Interviewer: The target is the bacterial glycine cleavage system H protein: MKYTEEHEWLRVDGDLVVVGITAHAAEQLGDVVFVELPEPETQAAQGDEVCVIESVKAASDILAPLDGEIVEVNEKLLKSPGLVNEDPLGTWFFKMKIDDMSVLDDFMDEDAYNEMIG

The starting antibody Fv, numbered sequentially along each of its heavy (HC) and light (LC) chains, is: VH: QVQLQQWGAGLLKPSETLSLTCAVYGGSFDGHWWSWIRQPPGKGLEWIGEIFNARRIYYNPSLKSRVTMSVDTSKNQFSLKVSSVTAADTAVYFCARSERGYDAMGVWGKGTTVTVSS VL: QSVLTQPPSASGTPGQRVSISCSGSSSIMISQFVWWYQQLPGTAPKLLIFADDQRPSGVPDRFSGSKSGTSASLAISGLRSEDEADYYCAAYDAKLRSDVFGTGTKVTVL

Computed backbone of the complex, before any changes:
């Protein structure tokens, strides 16, 4: 599993990259009450704002971690956003198809991520 | 301990506007979805719409052209208007508050009977 | 897609198990959670099950929910006379951006 500086986790599932937020991010947000998801078949550039997540304390964007196509979204989050708090590592937001899976080698592993968040 | 109290005119003539208000006592207003649901005599439940603060409002598509919902945060109240009523709008109308993190209606008002004369 | 179908009635004697089905399109039943509501005669509905199989605080464990494929089920074990009510499933239709209630099931205790 790989991690971004924006507190996203990335997991490979076949030819897709599965994207969610870390337990640290979910804890910092507090109780999540709303999630906005992108449309499937959306082309995204790295750093594009693709999701909105709102808690009782704050609102934040989830950024596309990579250039690629968003091919699936987790529709359960539209009505059950609290899953993000209950099981952050098991709760994915979207899946991306990308041209070159080797770009994942540039992201942090778990040890590097844990060092970054202290 | 959380209570929802409802009020509004219960007897209408065709073409009038139905107006109902719901107030929250003994619990939180922020961070919840607020819903209106109706039930015609002897029939099932029909979802009318939901609102999360003034920014996020969703309506049943079959009613959307005639329905307006609003919030008065200073009074912890939310309201429903249904324009151009007919006998088909005769029902018991309920307000409801979601559980946080899940858009499931955990707290309900007692209902307001609305009759549209023929 | 906008219809969750339930049997119109179900019945049992005290102590028996009664099950109520709820079926809908795969786009709703697989992609979304199912909720269940109990409505006692002359009262507002009460949340009974959320997220397919979770009970809110205060709901007895003789009420249970499950979902398999495009069908959800509410089971009432140890049926009691106070369980005589209407029961509704509900789910979100993402295409319509609308909640949908099931057609309702009247449970009679014989």

Designer: All structures and binding effects here are computed predictions, not measurements.

Interviewer: The first step is HC R56I. Arg56 rests against the target's Phe34 and forms a salt bridge with its Glu54. Any binding benefit?

Designer: None, it's a predicted liability. No reliable pose emerges, but isoleucine cannot pair with a carboxylate, which may explain the loss.

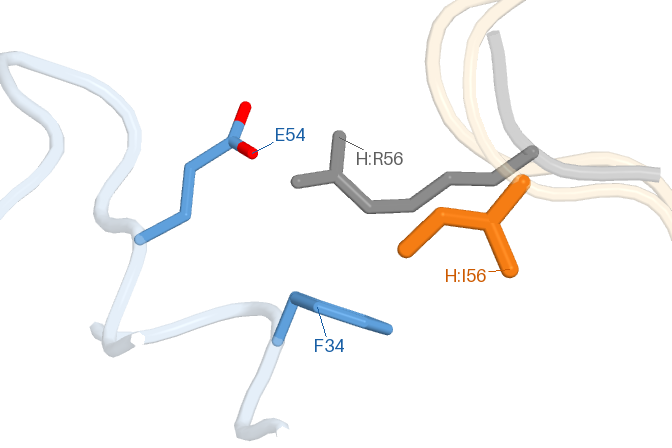
HC R56I beside target Phe34 and Glu54, with the old side chain gray, the new one orange and target residues blue. Throughout, dashed lines are the polar contacts of just the one model drawn; only those that persist from model to model count as bonds in the text.

Interviewer: What's the likely effect of HC R56N, replacing that same arginine?

Designer: Likely a loss in binding, again with an uncertain pose. Asparagine is polar, but perhaps too small to cover target Phe34 while reaching Glu54.

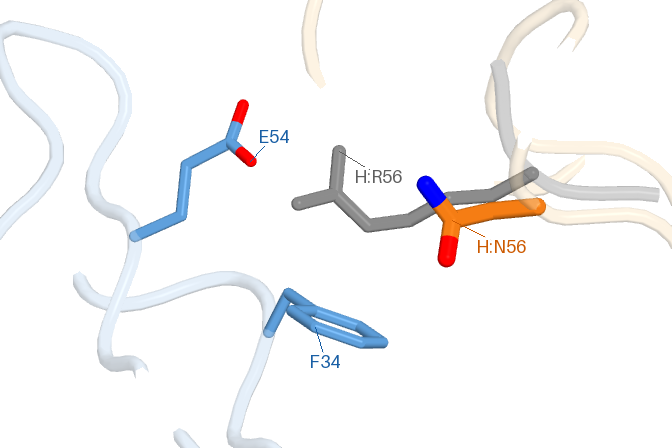
HC R56N beside target Phe34 and Glu54.

Interviewer: HC Arg55 also pairs with target Glu54, while LC Ser31 grazes target Glu75 and Lys76. Does HC R55M with LC S31Y hurt binding?

Designer: Yes, it's predicted to hurt, and the contacts are unresolved. Losing the charge is a plausible cause, but either mutation could be responsible.

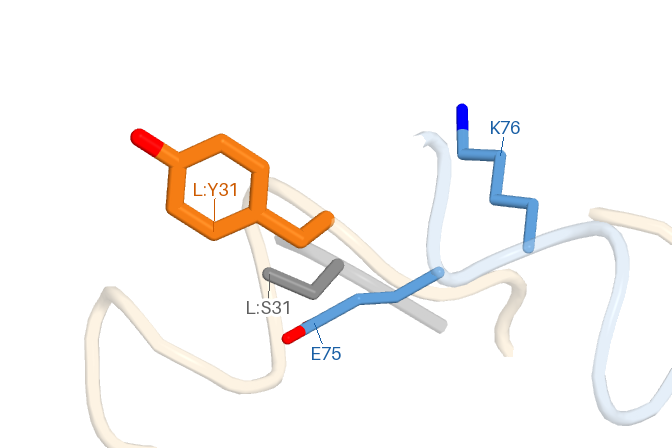
LC S31Y near target Glu75 and Lys76.

Interviewer: What's your verdict on LC S27R with LC S31Q? Ser27 has no lasting target contact, and Ser31 only that glancing one.

Designer: Neutral; predicted binding is flat. Neither replacement engages the target more than serine does. The starting design remains the template.

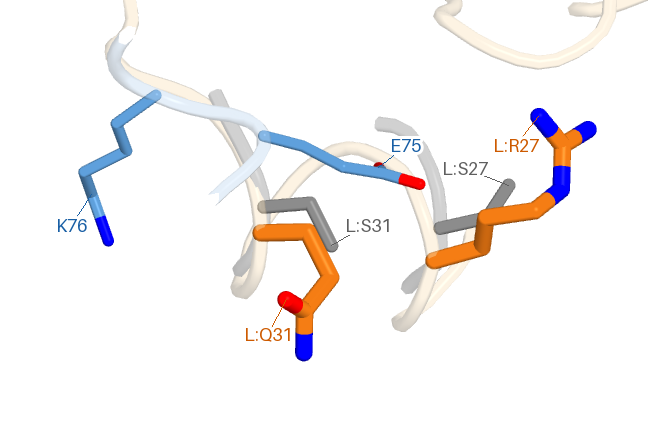
LC S31Q and S27R, with target Glu75 and Lys76.

Interviewer: HC Gly101 hydrogen-bonds to target Gly82, backbone to backbone, and LC Gln32 to target Glu75's backbone. Is HC G101A with LC Q32F worth synthesizing for tighter binding?

Designer: No, it's predicted to bind far worse, with no dependable pose. Phenylalanine cannot supply glutamine's hydrogen bond, though the two mutations' effects aren't separated.

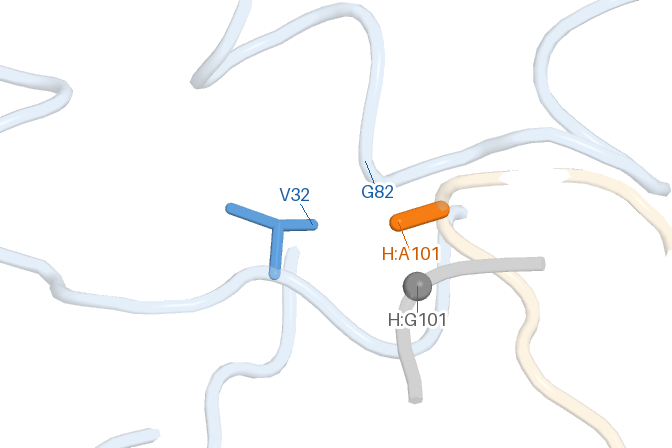
HC G101A near target Val32 and Gly82.

Interviewer: HC Asp103 holds target Lys79 through packing, a salt bridge and a backbone hydrogen bond. Any benefit from HC D103G plus LC Q32N, which shortens the glutamine bonded to target Glu75?

Designer: None, it's a large predicted liability, and no clear pose forms. Disturbing both attachments together may be more than this template tolerates.

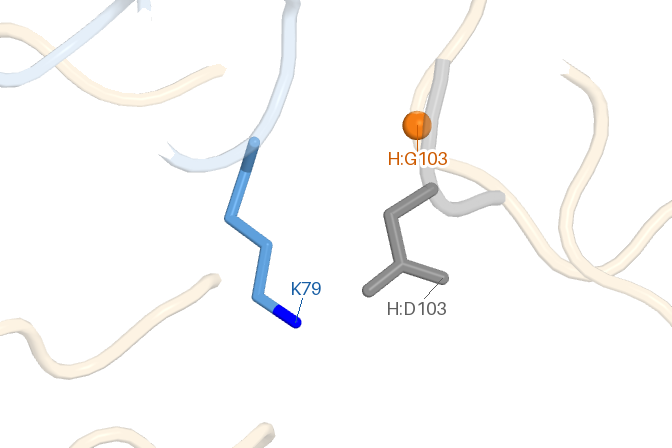
HC D103G beside target Lys79.

Interviewer: What's the likely effect of HC R56H with LC S31K? The arginine contacts target Phe34 and Glu54; the serine brushes target Glu75 and Lys76.

Designer: A predicted gain, and this becomes the template. HC His56 stays against target Phe34 and hydrogen-bonds to Glu54. LC Lys31 lies against target Glu75 in a salt bridge. LC Gln32 gains a hydrogen bond to that glutamate, while LC Ile30 loses its backbone bond to target Lys76. The new charge pair may help, but neither mutation earns credit alone.

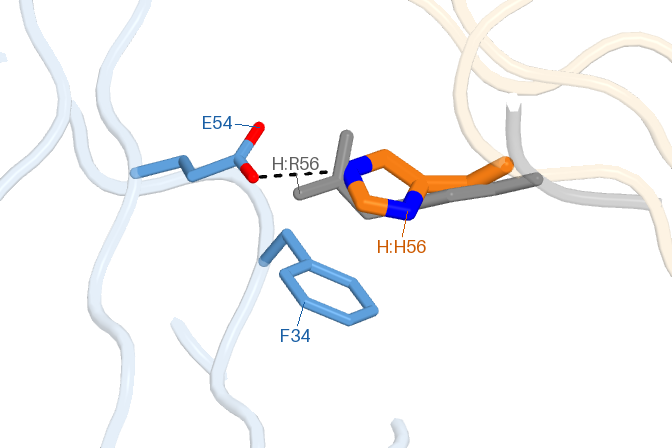
HC R56H beside target Phe34 and Glu54.

Interviewer: LC Phe33 nestles against target Lys76, Ser80 and Leu83. Does LC F33S hurt binding?

Designer: Yes, severely, by prediction. The pose is unresolved; serine presumably cannot fill the space the ring occupies.

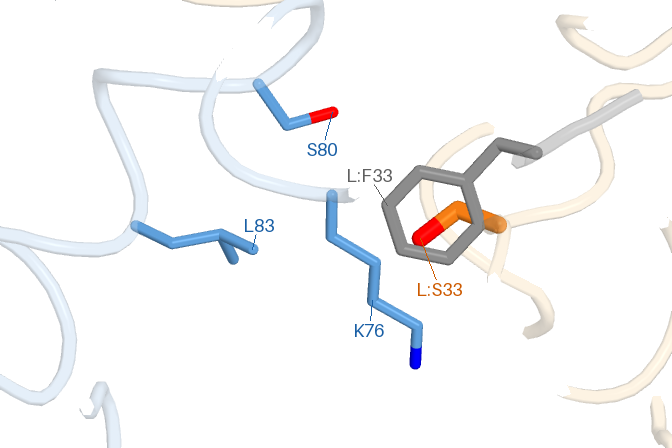
LC F33S near target Lys76, Ser80 and Leu83.

Interviewer: LC Lys31 and Gln32 hold target Glu75 by salt bridge and hydrogen bond, respectively. Your verdict on LC K31R with LC Q32N?

Designer: Neutral; computed binding is about level. Both interactions survive, probably because the chemistry is conserved, and LC Ala94 also meets that glutamate. The template stays.

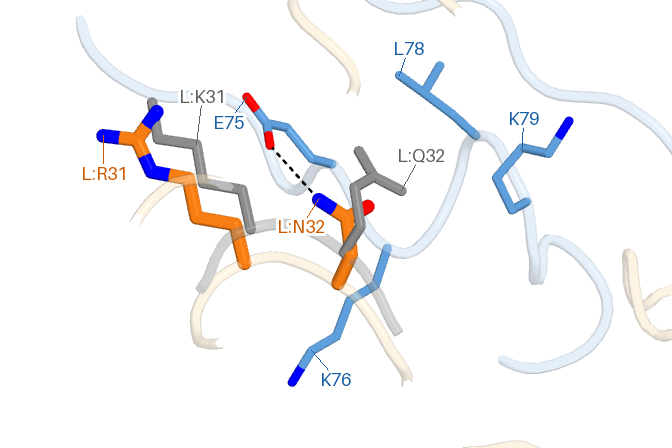
LC K31R and Q32N near target Glu75, Lys76, Leu78 and Lys79.

Interviewer: Is HC G101V worth synthesizing for tighter binding? It replaces the glycine bonded to target Gly82's backbone.

Designer: Yes, predicted binding improves, so it joins the template. Valine trades that bond for packing against target Gly82 and Glu86. Elsewhere, HC Trp33 loses its packing against target Phe34, HC Asp103 its backbone bond to target Lys79, and LC Gln32 its bond to target Glu75. The added packing apparently outweighs these losses, so the earlier alanine variant probably wasn't simply short of room here.

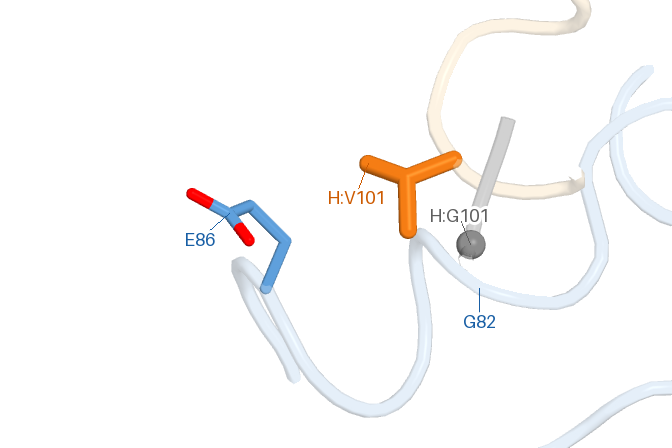
HC G101V beside target Gly82 and Glu86.

Interviewer: HC His56 now leans on target Phe34 and Glu54, hydrogen-bonding to the latter. Any benefit from HC H56L?

Designer: None, it's a major predicted liability, without a trustworthy pose. Like isoleucine, leucine offers the glutamate no polar partner, suggesting hydrophobic bulk isn't enough.

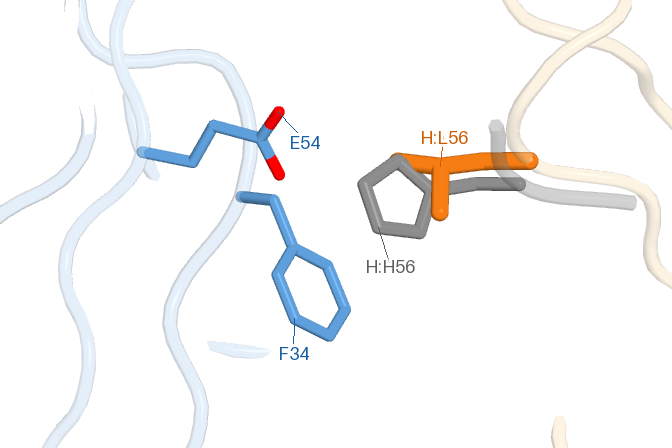
HC H56L beside target Phe34 and Glu54.

Interviewer: LC Tyr92 sits against target Leu78 and Lys79. What's the likely effect of LC Y92W?

Designer: A loss in binding is expected. Tryptophan keeps the lysine contact but loses the leucine, so the larger ring probably fits less well.

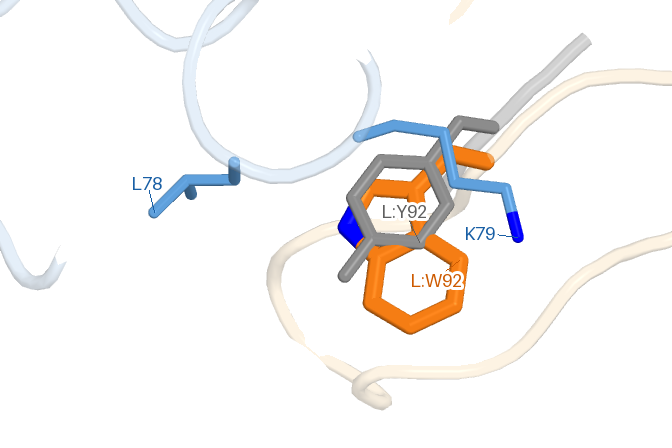
LC Y92W beside target Leu78 and Lys79.

Interviewer: Does HC R55G hurt binding? That arginine forms a salt bridge with target Glu54.

Designer: Yes, modelled binding drops. Glycine makes no lasting contact, and this single mutation suggests the salt bridge contributes.

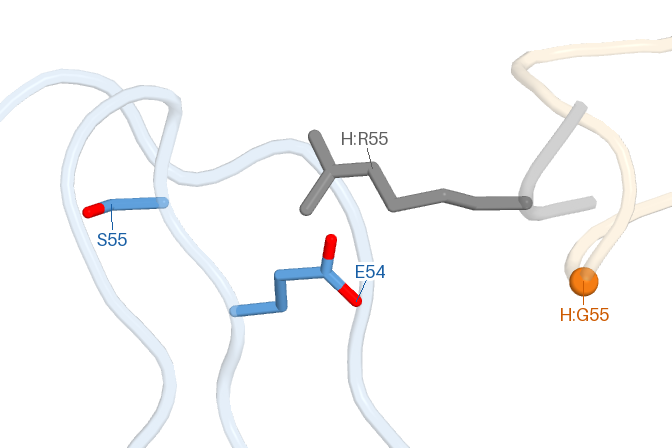
HC R55G near target Glu54 and Ser55.

Interviewer: What verdict would you give HC R55Q with LC K31Y? The old residues pair with target Glu54 and Glu75, respectively.

Designer: Strongly unfavourable; predicted binding falls sharply. No convincing pose remains, plausibly because two charge pairs disappear together.

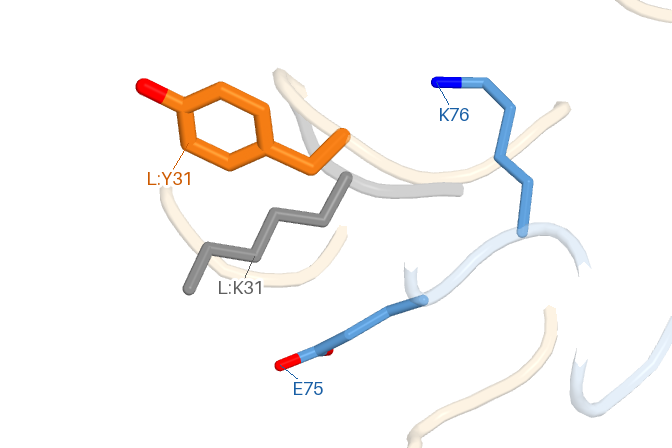
LC K31Y near target Glu75 and Lys76.

Interviewer: HC Asp103 now lies against target Lys79 in a salt bridge and has a backbone hydrogen bond with target Ser80. Is HC D103G alone worth synthesizing?

Designer: Yes, it's predicted to bind far better and becomes the template. Glycine only skims those residues, and LC Lys31 loses its salt bridge, but HC Arg100 gains hydrogen bonds to the target's Asn85 and Val32 backbone. Glycine may let CDR-H3 settle differently. Its earlier poor showing comes with LC Q32N on another template, so context seems to matter.

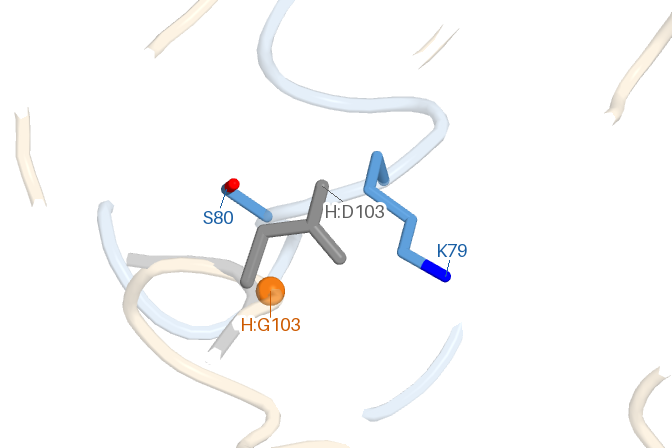
HC D103G beside target Lys79 and Ser80.

Interviewer: Any benefit from HC H56R with HC R100I? His56 contacts target Phe34 and Glu54. Arg100 forms a salt bridge with target Asp31 and hydrogen-bonds to the target's Val32, Gly82 and Asn85.

Designer: None, it's a predicted liability. HC Arg56 keeps the packing and pairs with target Glu54, and LC Lys31 regains its salt bridge, but HC Ile100 retains only the backbone bond to target Gly82. Losing that polar network is the likelier cause, though neither mutation is isolated.

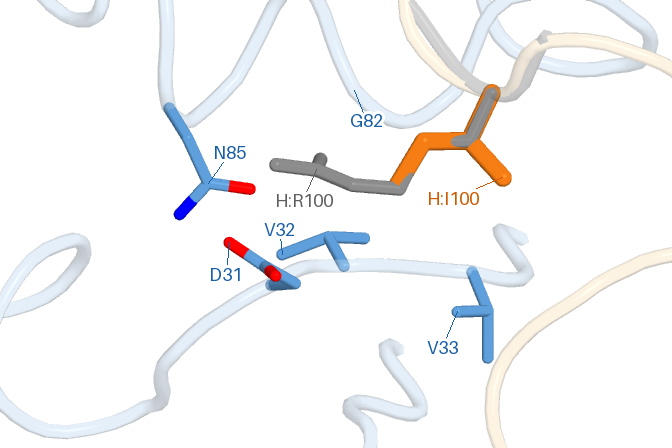
HC R100I near target Asp31, Val32, Val33, Gly82 and Asn85.

Interviewer: Which design ranks best overall?

Designer: The one carrying HC R56H, G101V and D103G with LC S31K, predicted to bind far better than the start: VH: QVQLQQWGAGLLKPSETLSLTCAVYGGSFDGHWWSWIRQPPGKGLEWIGEIFNARHIYYNPSLKSRVTMSVDTSKNQFSLKVSSVTAADTAVYFCARSERVYGAMGVWGKGTTVTVSS VL: QSVLTQPPSASGTPGQRVSISCSGSSSIMIKQFVWWYQQLPGTAPKLLIFADDQRPSGVPDRFSGSKSGTSASLAISGLRSEDEADYYCAAYDAKLRSDVFGTGTKVTVL

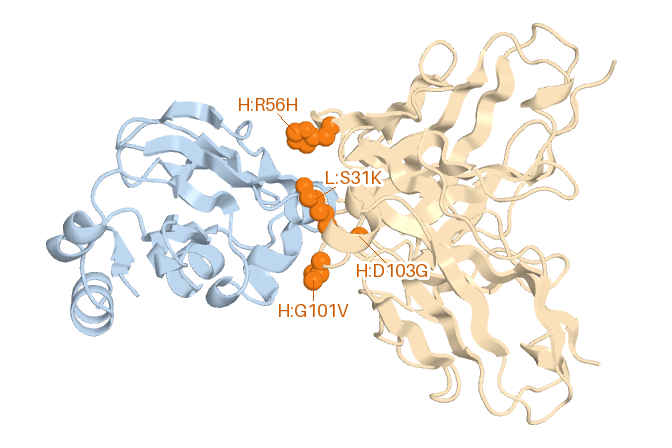
The final complex, target pale blue and binder pale orange, with side chains that differ from the start as orange spheres.

Interviewer: What does this target want from a binder?

Designer: The predictions favor positive or hydrogen-bonding partners for its acidic residues: HC Arg55 for target Glu54, HC Arg100 for target Asp31, and histidine or arginine at HC 56 to reach both target Phe34 and Glu54. In CDR-H3, they favor valine at HC 101 and, alongside it, glycine at HC 103.

They also favor fitted aromatics, LC Phe33 and Tyr92, against the target's mostly helical stretch from Lys76 to Leu83. Near target Glu75, lysine or arginine suits LC 31 and an amide suits LC 32, though the salt bridge there comes and goes. HC Glu50 and LC Asp99 pair with target Lys79, but no step tests them.

The predictions argue against aliphatic residues or asparagine at HC 56, removing the charge at HC 55 or probably HC 100, shrinking LC Phe33 to serine, and enlarging LC Tyr92 to tryptophan.